Researcher: A methionine in a surface loop of the target is met by both chains of this antibody Fv. The target is a 2Fe-2S ferredoxin-type domain-containing protein from Bdellovibrionales.

Target sequence: MPKIKFSKANREDLEVENGETLMQALTSRGVPVASSCSGKLVCAKCYVQVTDGSYNLSMPDQEERDFMEVKGIDKNCRMACACKVEGDITIDTPYW

Starting Fv: VH: EVQLVESGGGVVQPGGSLRLSCAASGFTLSSYGMSWIRQAPGKGLEWVSGIKAGSGSTYYRDSVKGRFTISRDNSRKTLYLQMNSLRAEDTAVYYCARGAEAKGDHDGLAYWGQGTTVTVSS VL: DIVMTQTPLSLPVTPGEPASISCRSNQDSQDYRTYFYVEWYLQKPGQSPRLLIYKIPNRFSGVPDRFSGSGAGTDFTLRISRVEAEDVGVYYCMQVSPDSRTFGQGTKVDIK

Computed backbone of the complex, before any changes:
Amino acid sequence: MPKIKFSKANREDLEVENGETLMQALTSRGVPVASSCSGKLVCAKCYVQVTDGSYNLSMPDQEERDFMEVKGIDKNCRMACACKVEGDITIDTPYW
Amino acid sequence: EVQLVESGGGVVQPGGSLRLSCAASGFTLSSYGMSWIRQAPGKGLEWVSGIKAGSGSTYYRDSVKGRFTISRDNSRKTLYLQMNSLRAEDTAVYYCARGAEAKGDHDGLAYWGQGTTVTVSS
Amino acid sequence: DIVMTQTPLSLPVTPGEPASISCRSNQDSQDYRTYFYVEWYLQKPGQSPRLLIYKIPNRFSGVPDRFSGSGAGTDFTLRISRVEAEDVGVYYCMQVSPDSRTFGQGTKVDIK
């Protein structure tokens, strides 16, 4: 099962199911993810920094890339509502 | 058992045309991403073209865009590469290859044929 | 365009010892604008290429565990922990992006 690690937060590793969105994987296990649009890729609040294992997230489609570029999201981030967990990753956000 | 057999190679003059075929067996052709890869004599591998699973969206290396067309005929279980306006630099062994997983468009090229030789010479 | 540059181009090896091949890209694989996966292939003399590693670090089915891939950003490595005589051939890295695939130029691995 894929594992999510937290680089700066003092949180235990999560074991998640392959193919969950990163937002689903986190929120279903009690980890808060900022969102005001319920994962509809509108509000730009659900971004996370991927510090390790970026290859274990699904390939970003054009909609995610365009959205992040317009919103000025930092290059090493992904939108949690738009990407799927496919293997082990290590992540961080400013709000943990 | 997955098998891929290329055919249709030969000798052709510059500016000519050739159609390569890749006979596929042991899997449903439309369920997998497919690619053509070439290797000039004594040189490295060069990806040429791909076709995505399902939708059949196609993509090409820049040097062959407008000259080459990848296509598939699912009922005949055959992948094609139509090559037009051939140039000397297109001389190579051409391989067809299948992705590792059904519906996986960005997965590894796990199965390869034995190749067919194209020679473009005056 | 994403360009993959391999070093060394020729690698003499001694069976039983480790070996490493480097692949460097001109674009950042972790940048969502230029996002790509990296794969490794081996072409043994007289044979068609064979997949070793996909979406680094994943090993393809049937590939011995002495082969491992690592790397992120612009620098990627294939490591063979203990080279065997059957490992000779030309090794290629390849980038996989949404609309493109690009091979490195190859590294020829031979016994000393």
């Amino acid at each position: 099962m894929p594992k999510i690690k937290f680089s700066k937060a003092n949180r235990e590793d999560l074991e998640v199911e392959n193919g969950e969105t990163l937002m689903q994987a986190l929120t279903s296990r009690g980890v808060p993810v900022a969102s005001s649009c319920s994962g509809k890729l509108v509000c730009a609040k659900c971004y996370v920094q991927v510090t390790d294992g970026s290859y274990n997230l699904s390939m970003p489609d054009q909609e995610e890339r365009d959205f992040m570029e317009v919103k000025g999201i930092d290059k090493n981030c992904r939108m949690a509502c738009a990407c799927k967990v496919e293997g082990d990753i290590t992540i961080d956000t400013p709000y943990w | 058992e997955v098998q891929l057999v290329e055919s249709g190679g030969g000798v052709v003059q510059p500016g000519g045309s050739l159609r390569l075929s890749c006979a596929a067996s042991g899997f449903t052709l439309s369920s997998y991403g497919m690619s053509w890869i070439r290797q000039a004599p004594g040189k490295g591998l060069e990806w040429v073209s791909g076709i995505k699973a399902g939708s059949g969206s196609t993509y090409y290396r820049d040097s062959v865009k407008g000259r080459f067309t990848i296509s598939r005929d699912n009922s005949r279980k055959t992948l094609y590469l139509q090559m037009n306006s051939l140039r000397a630099e297109d001389t190579a062994v051409y391989y067809c290859a299948r992705g590792a997983e059904a519906k996986g468009d960005h997965d590894g090229l796990a199965y390869w044929g034995q190749g067919t030789t194209v020679t473009v010479s005056s | 365009d994403i360009v993959m540059t391999q070093t060394p181009l020729s690698l003499p090896v001694t069976p039983g010892e480790p070996a490493s091949i480097s692949c460097r890209s001109n674009q950042d694989s972790q940048d969502y604008r230029t996002y790509f996966y990296v794969e490794w292939y081996l072409q043994k003399p007289g044979q068609s290429p064979r997949l070793l590693i996909y979406k680094i670090p994943n090993r393809f089915s049937g590939v011995p565990d002495r082969f491992s891939g690592s790397g992120a950003g612009t620098d990627f490595t294939l490591r063979i922990s203990r080279v065997e005589a059957e490992d000779v051939g030309v090794y290629y890295c390849m980038q996989v992006s949404p609309d493109s695939r690009t091979f490195g130029q190859g590294t020829k691995v031979d016994i000393k």

I use HC and LC for the antibody's heavy and light chains, numbering each sequentially. How does the starting design sit?

Modeller: All structures and outcomes here are model predictions, untested by experiment. That methionine, target M59, touches HC H106 and LC Y35, Y37 and P98. LC Y32 lies against target R65, M68, E69 and K75, while LC D28 and K55 form salt bridges with target K75 and E86, respectively.

Researcher: The first mutant combines LC S29M and Y37N in CDR-L1 with LC V96F in CDR-L3. What happens?

Modeller: LC S29 has no lasting contact and V96 only grazes target M59, but LC Y37 lies against target Y55 and M59 and hydrogen bonds to the M59 backbone. The mutant is far less likely to bind, by the model, which cannot place it reliably. Losing the tyrosine may matter, though the substitutions cannot be separated. The starting design remains the parent sequence.

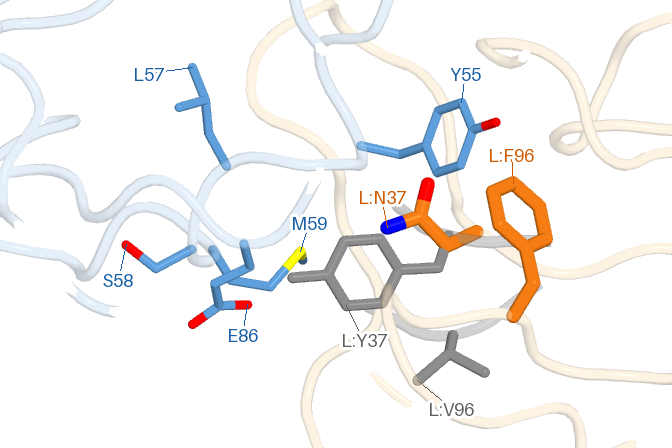
LC Y37N and V96F are shown near target Y55, M59 and E86, with old side chains gray, new ones orange and target residues blue. These views use one predicted model apiece and draw its polar contacts as dashes; the description keeps to bonds found in a majority of the models.

Researcher: What about LC P57L, in CDR-L2?

Modeller: The proline makes no consistent contact. The substitution is predicted to strengthen binding. The leucine and its neighbour LC I56 now rest against target Y55, and LC D99 gains a salt bridge with target R65. An aromatic ring offers a good surface for aliphatic side chains, and removing proline may help the loop reach it. LC L57 joins the parent sequence.

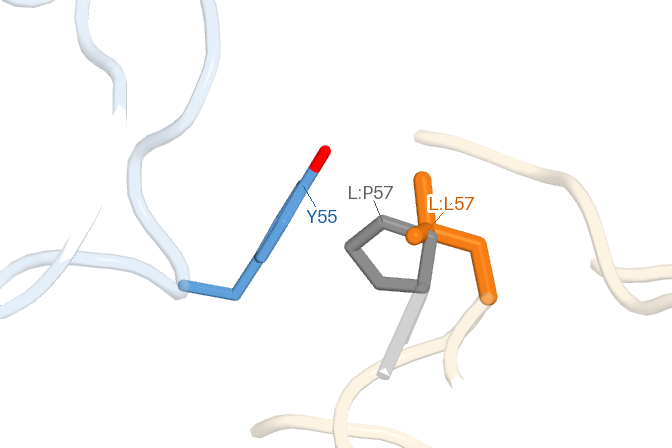
LC P57L is shown with target Y55.

Researcher: And LC Y32H, in CDR-L1?

Modeller: The tyrosine contacts target M68, E69, D74 and K75 and hydrogen bonds to the backbone of M68, E69, I73 and K75. The mutant underperforms badly in silico. Histidine bonds to the target's I73, D74 and K75 backbone but loses the bonds to M68 and E69. Its shorter side chain probably cannot reach that helix as well, so the tyrosine stays.

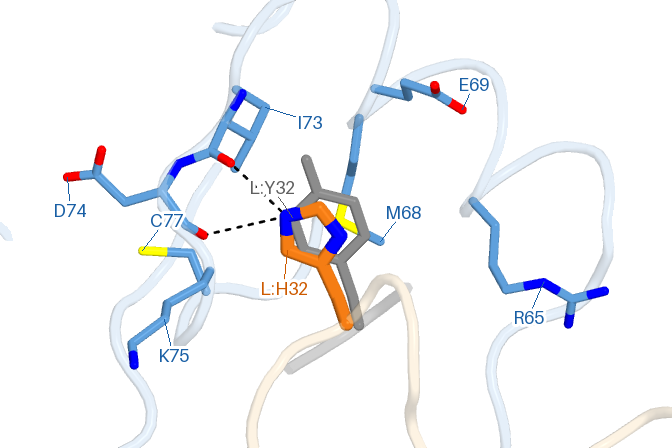
LC Y32H is shown among target M68, E69, I73, D74 and K75.

Researcher: How does LC Y37R fare?

Modeller: In the parent sequence, this tyrosine leans on target Y55 and M59. The mutant is expected to be a stronger binder. Arginine preserves those contacts, hydrogen bonds to the backbone of target Y55 and L57, and forms a salt bridge with target E86. It seems to suit a spot that needs both a nonpolar stem and a positive, hydrogen-donating tip. LC R37 is carried forward.

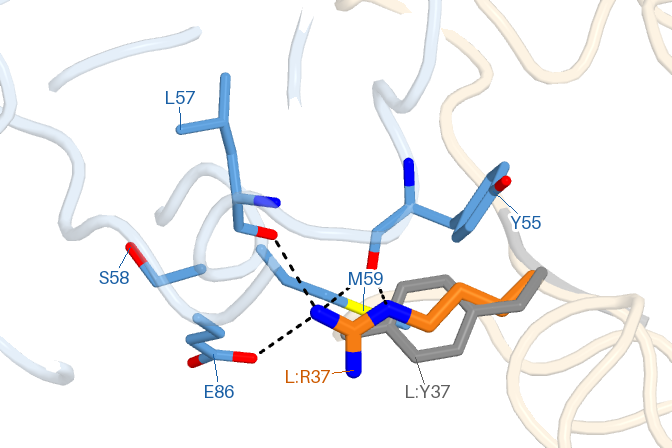
LC Y37R is shown with target Y55, L57, M59 and E86.

Researcher: Next come HC G33A, in CDR-H1, and LC R37W and L57P.

Modeller: HC G33 has no regular partner, LC R37 has the network just described, and LC L57 touches target Y55. The combination is predicted to be strongly deleterious. The alanine finds no partner either. Tryptophan and proline still touch target Y55, but the arginine's hydrogen bonds and salt bridge vanish, as does the LC I56 contact. Those losses are plausible causes, and the parent sequence stands.

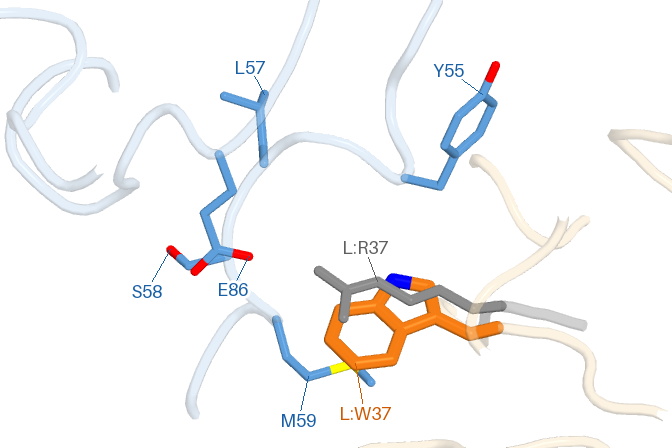
LC R37W is shown with target Y55, L57, M59 and E86.

Researcher: Suppose LC R37W comes with LC L57F and P98Q.

Modeller: Besides the same arginine and leucine, that replaces a CDR-L3 proline lying against target M59 and R65. It is predicted to weaken binding. Phenylalanine keeps the contact with target Y55, and glutamine meets target D61 and R65. Tryptophan again lacks the arginine's polar bonds, and LC D99 loses its salt bridge, which may explain the decline. None is kept.

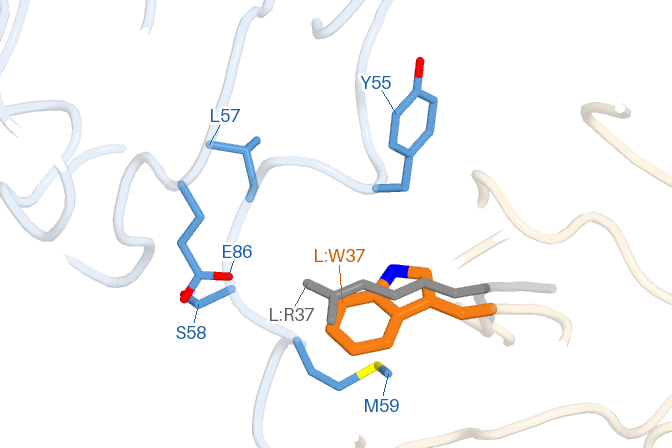
LC R37W is shown beside target Y55, M59 and E86.

Researcher: What does LC D31G do in CDR-L1?

Modeller: The aspartate sits against target K75. The mutant is expected to be a much weaker binder. The pose shifts: the glycine backbone bonds to target R65, and LC Y32 loses its bonds to the backbone of target M68, E69 and K75. The aspartate may help position that tyrosine, a job flexible glycine would do poorly. It stays.

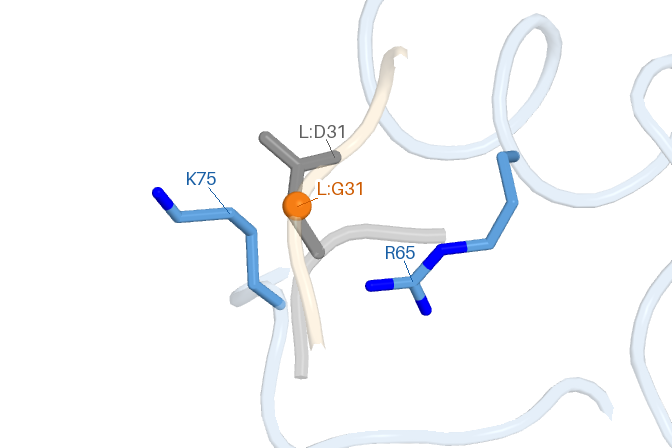
LC D31G is shown with target R65 and K75, the old binder laid onto the new pose.

Researcher: And HC G104R, in CDR-H3?

Modeller: The glycine has no persistent contact. The substitution is predicted to be neutral, although arginine forms a salt bridge with target E86. LC R37 already pairs with that glutamate in the parent sequence, so another partner may add little. The glycine is retained.

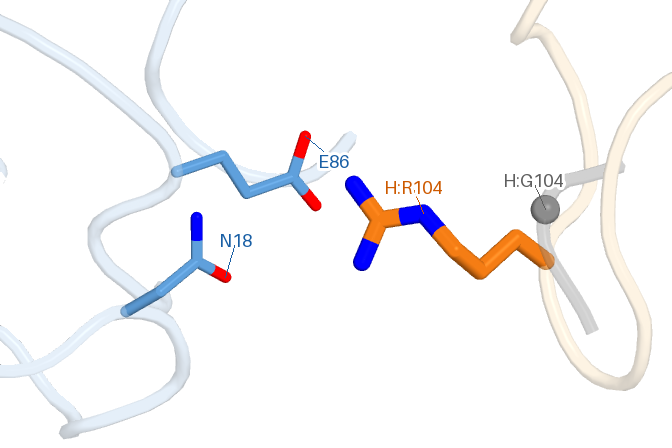
HC G104R is shown with target N18 and E86.

Researcher: What if LC R33E reverses a charge in CDR-L1?

Modeller: The arginine only brushes target E69 and K75. The change is predicted to weaken binding greatly. Glutamate lands near the likewise negative target E69, and LC Y32 loses its hold on that residue. The salt bridge to target K75 also passes from LC D28 to D31. Repulsion probably disturbs the loop, and the arginine stays.

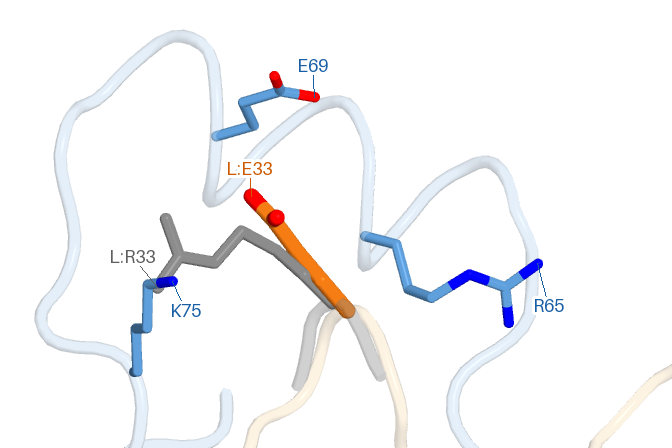
LC R33E is shown with target R65, E69 and K75.

Researcher: How about LC Y32G?

Modeller: The tyrosine currently spans target R65, M68, E69, D74 and K75, with its hydrogen bonds to the target backbone. By the model, the mutant is much less likely to bind. Only the main-chain bond to target K75 survives, suggesting that the side chain supplies most of this anchor. The parent sequence is unchanged.

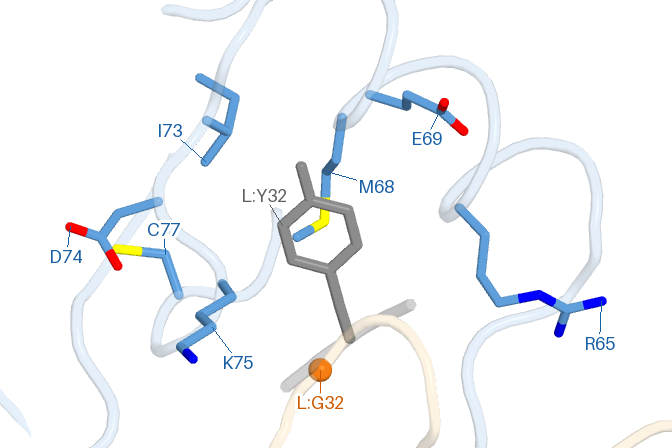
LC Y32G is shown among target R65, M68, E69 and K75.

Researcher: Now take HC A100L, in CDR-H3, with LC R37W and L57P.

Modeller: HC A100 makes no stable contact, LC R37 engages target Y55, L57, M59 and E86, and LC L57 touches target Y55. This mutant underperforms by a wide margin in silico. The new HC leucine finds no partner, while the arginine's polar bonds and the LC I56 contact disappear again. The recurring LC pair is the likelier cause, and nothing is adopted.

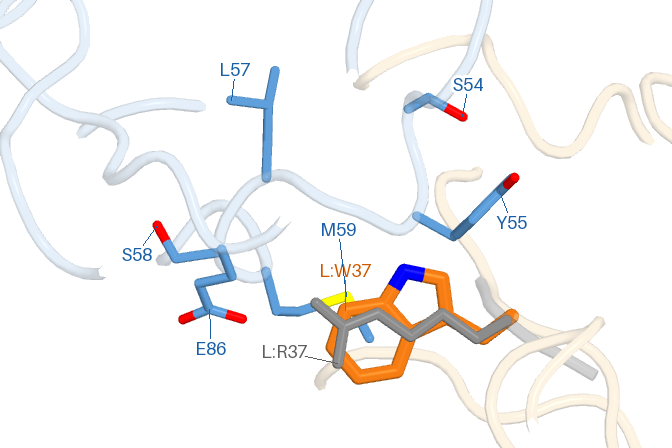
LC R37W is shown with target S54, Y55, L57, M59 and E86.

Researcher: What about HC E101H, in CDR-H3, with LC F60A, in CDR-L2, and LC P98Y?

Modeller: Of these, only LC P98 has steady contacts, with target M59 and R65. The combination is predicted to be beneficial. The histidine and alanine also lack partners, but the tyrosine covers target M59, P60 and D61. LC Y35 gains contact and a hydrogen bond with target R78, though it loses its bond to target L57, and the LC D99 salt bridge goes. A broad ring may suit this loop, but no single substitution can be credited. All three enter the parent sequence.

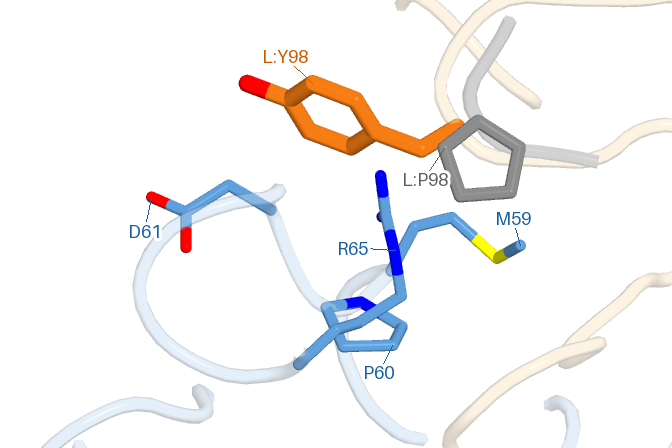
LC P98Y is shown with target M59, P60, D61 and R65.

Researcher: Then consider LC Y35P, R37W and Y98E.

Modeller: LC Y35, in CDR-L1, touches target S54, M59, P60 and R78, hydrogen bonding to R78 and the S54 backbone. LC R37 and Y98 have the contacts described. A far weaker binder is expected. Proline touches target M59, P60 and R65 without hydrogen bonding, and tryptophan bonds to the target Y55 backbone but cannot pair with E86. New salt bridges, LC E98 to target R65 and LC K55 to target E86, apparently cannot offset the losses. The parent sequence holds.

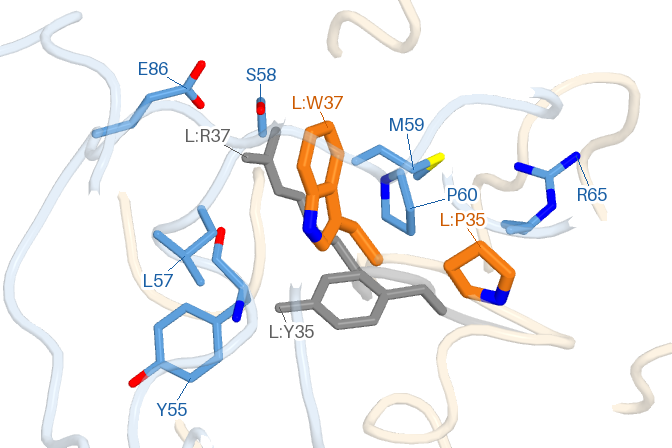
LC Y35P and R37W are shown with target Y55, M59, P60, R65 and E86.

Researcher: And LC D28W, R33K and Y98N?

Modeller: LC D28, in CDR-L1, pairs with target K75, LC R33 skims target R65, E69 and K75, and LC Y98 covers target M59 to D61. The set is predicted to be severely deleterious. Tryptophan trades the salt bridge for a hydrogen bond to target N76, lysine remains peripheral, and asparagine touches only target M59. The lost charge pair and reduced coverage could both contribute. None is carried forward.

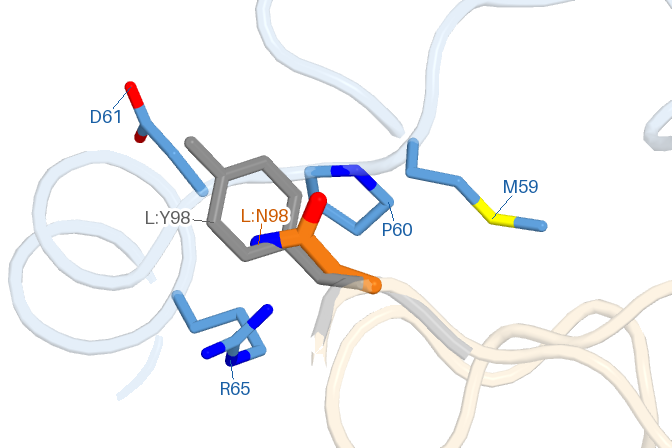
LC Y98N is shown with target M59, P60, D61 and R65.

Researcher: What follows from LC D31S?

Modeller: The aspartate still rests against target K75. The mutant is less likely to bind, by the model. Serine keeps that contact, but LC Y32 loses its bond to the target E69 backbone. As with glycine, this suggests that the aspartate supports its neighbour, so it remains.

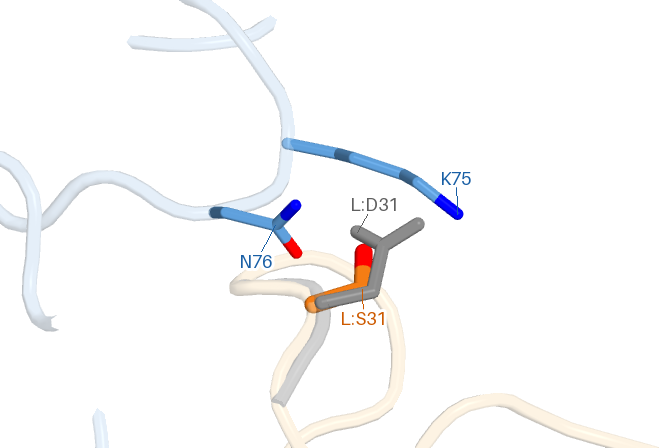
LC D31S is shown with target K75 and N76.

Researcher: How about HC K103P, in CDR-H3, with LC Y32F and Y98P?

Modeller: HC K103 has no settled contact, while LC Y32 and Y98 cover the target's M68 and M59 regions, respectively. The mutant underperforms in silico. Phenylalanine touches the same residues but, lacking the hydroxyl, loses the bonds to the target's M68, E69 and I73 backbone. The HC proline finds no partner, LC P98 returns to target M59 and R65, and LC Y35 releases target R78. The hydroxyl probably matters, though it is not isolated here. The parent sequence stays.

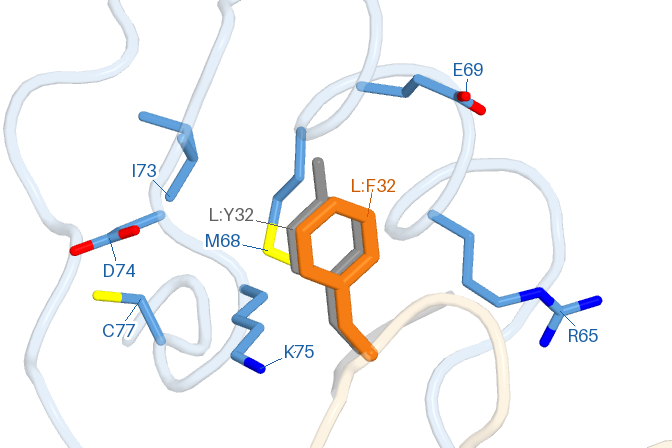
LC Y32F is shown among target M68, E69, I73 and K75.

Researcher: What does LC V96W do?

Modeller: The valine is only in fleeting contact with target M59. The substitution is predicted to weaken binding. Tryptophan gets no better grip, while HC H106 and LC Y98 both lose the methionine. Its bulk may displace them, so valine is kept.

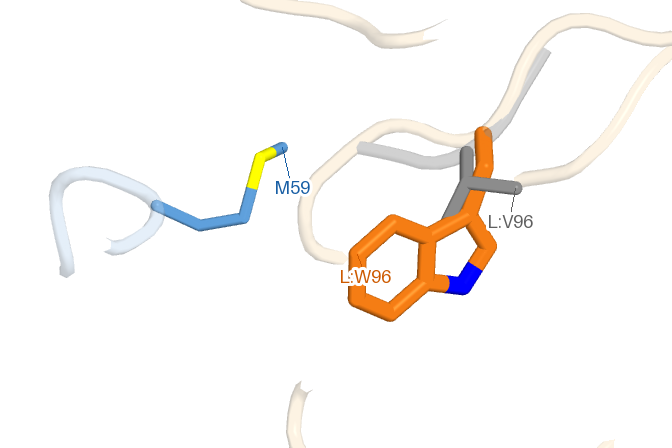
LC V96W is shown with target M59.

Researcher: And LC S97L, next door in CDR-L3?

Modeller: The serine makes only glancing contact with target M59. The mutant is far less likely to bind, by the model, and has no dependable pose. Crowding is possible, but the contacts offer no explanation. Serine stays.

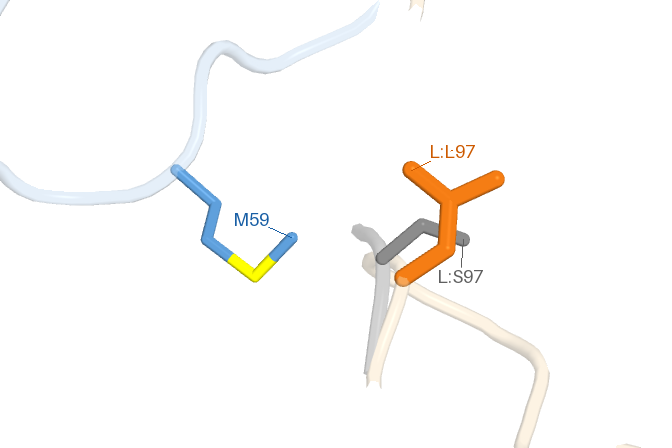
LC S97L is shown with target M59.

Researcher: Which design is best overall?

Modeller: The parent sequence carrying HC E101H and LC Y37R, P57L, F60A and P98Y. It is expected to be a much stronger binder than the starting design, and its interface is predicted with confidence.

Final Fv: VH: EVQLVESGGGVVQPGGSLRLSCAASGFTLSSYGMSWIRQAPGKGLEWVSGIKAGSGSTYYRDSVKGRFTISRDNSRKTLYLQMNSLRAEDTAVYYCARGAHAKGDHDGLAYWGQGTTVTVSS VL: DIVMTQTPLSLPVTPGEPASISCRSNQDSQDYRTYFRVEWYLQKPGQSPRLLIYKILNRASGVPDRFSGSGAGTDFTLRISRVEAEDVGVYYCMQVSYDSRTFGQGTKVDIK

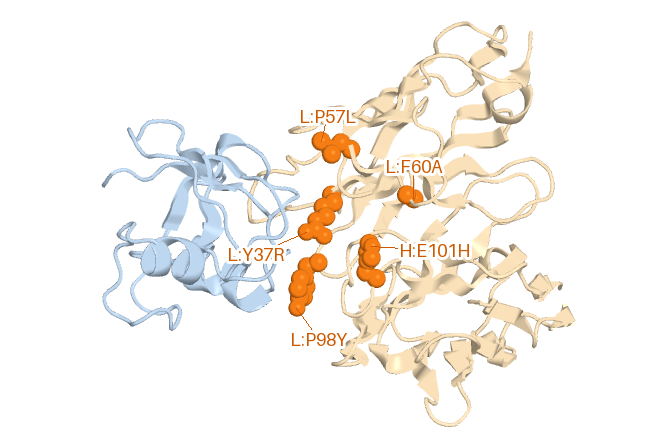
The final complex is shown with the target pale blue, the binder pale orange and side chains that differ from the start as orange spheres.

Researcher: So what does this target want from a binder?

Modeller: The predictions favor an interface carried mainly by LC. Tyrosine at LC 32 provides a ring and hydroxyl for the target's M68 to K75 stretch, with aspartates at LC 28 and 31 beside target K75. Arginine at LC 37 reaches both the target backbone and E86, and aliphatic residues at LC 56 and 57 meet target Y55. Tyrosines at LC 35 and 98, along with HC H106, surround target M59, although support for the tyrosines comes only from combined substitutions.

The predictions disfavor shrinking LC 31 or 32, a negative charge at LC 33 near target E69, and bulk at LC 96 or 97. Every combination with tryptophan at LC 37 also fares worse. Preserving the hydrogen bonds to the target's backbone appears more valuable than simply adding another salt bridge.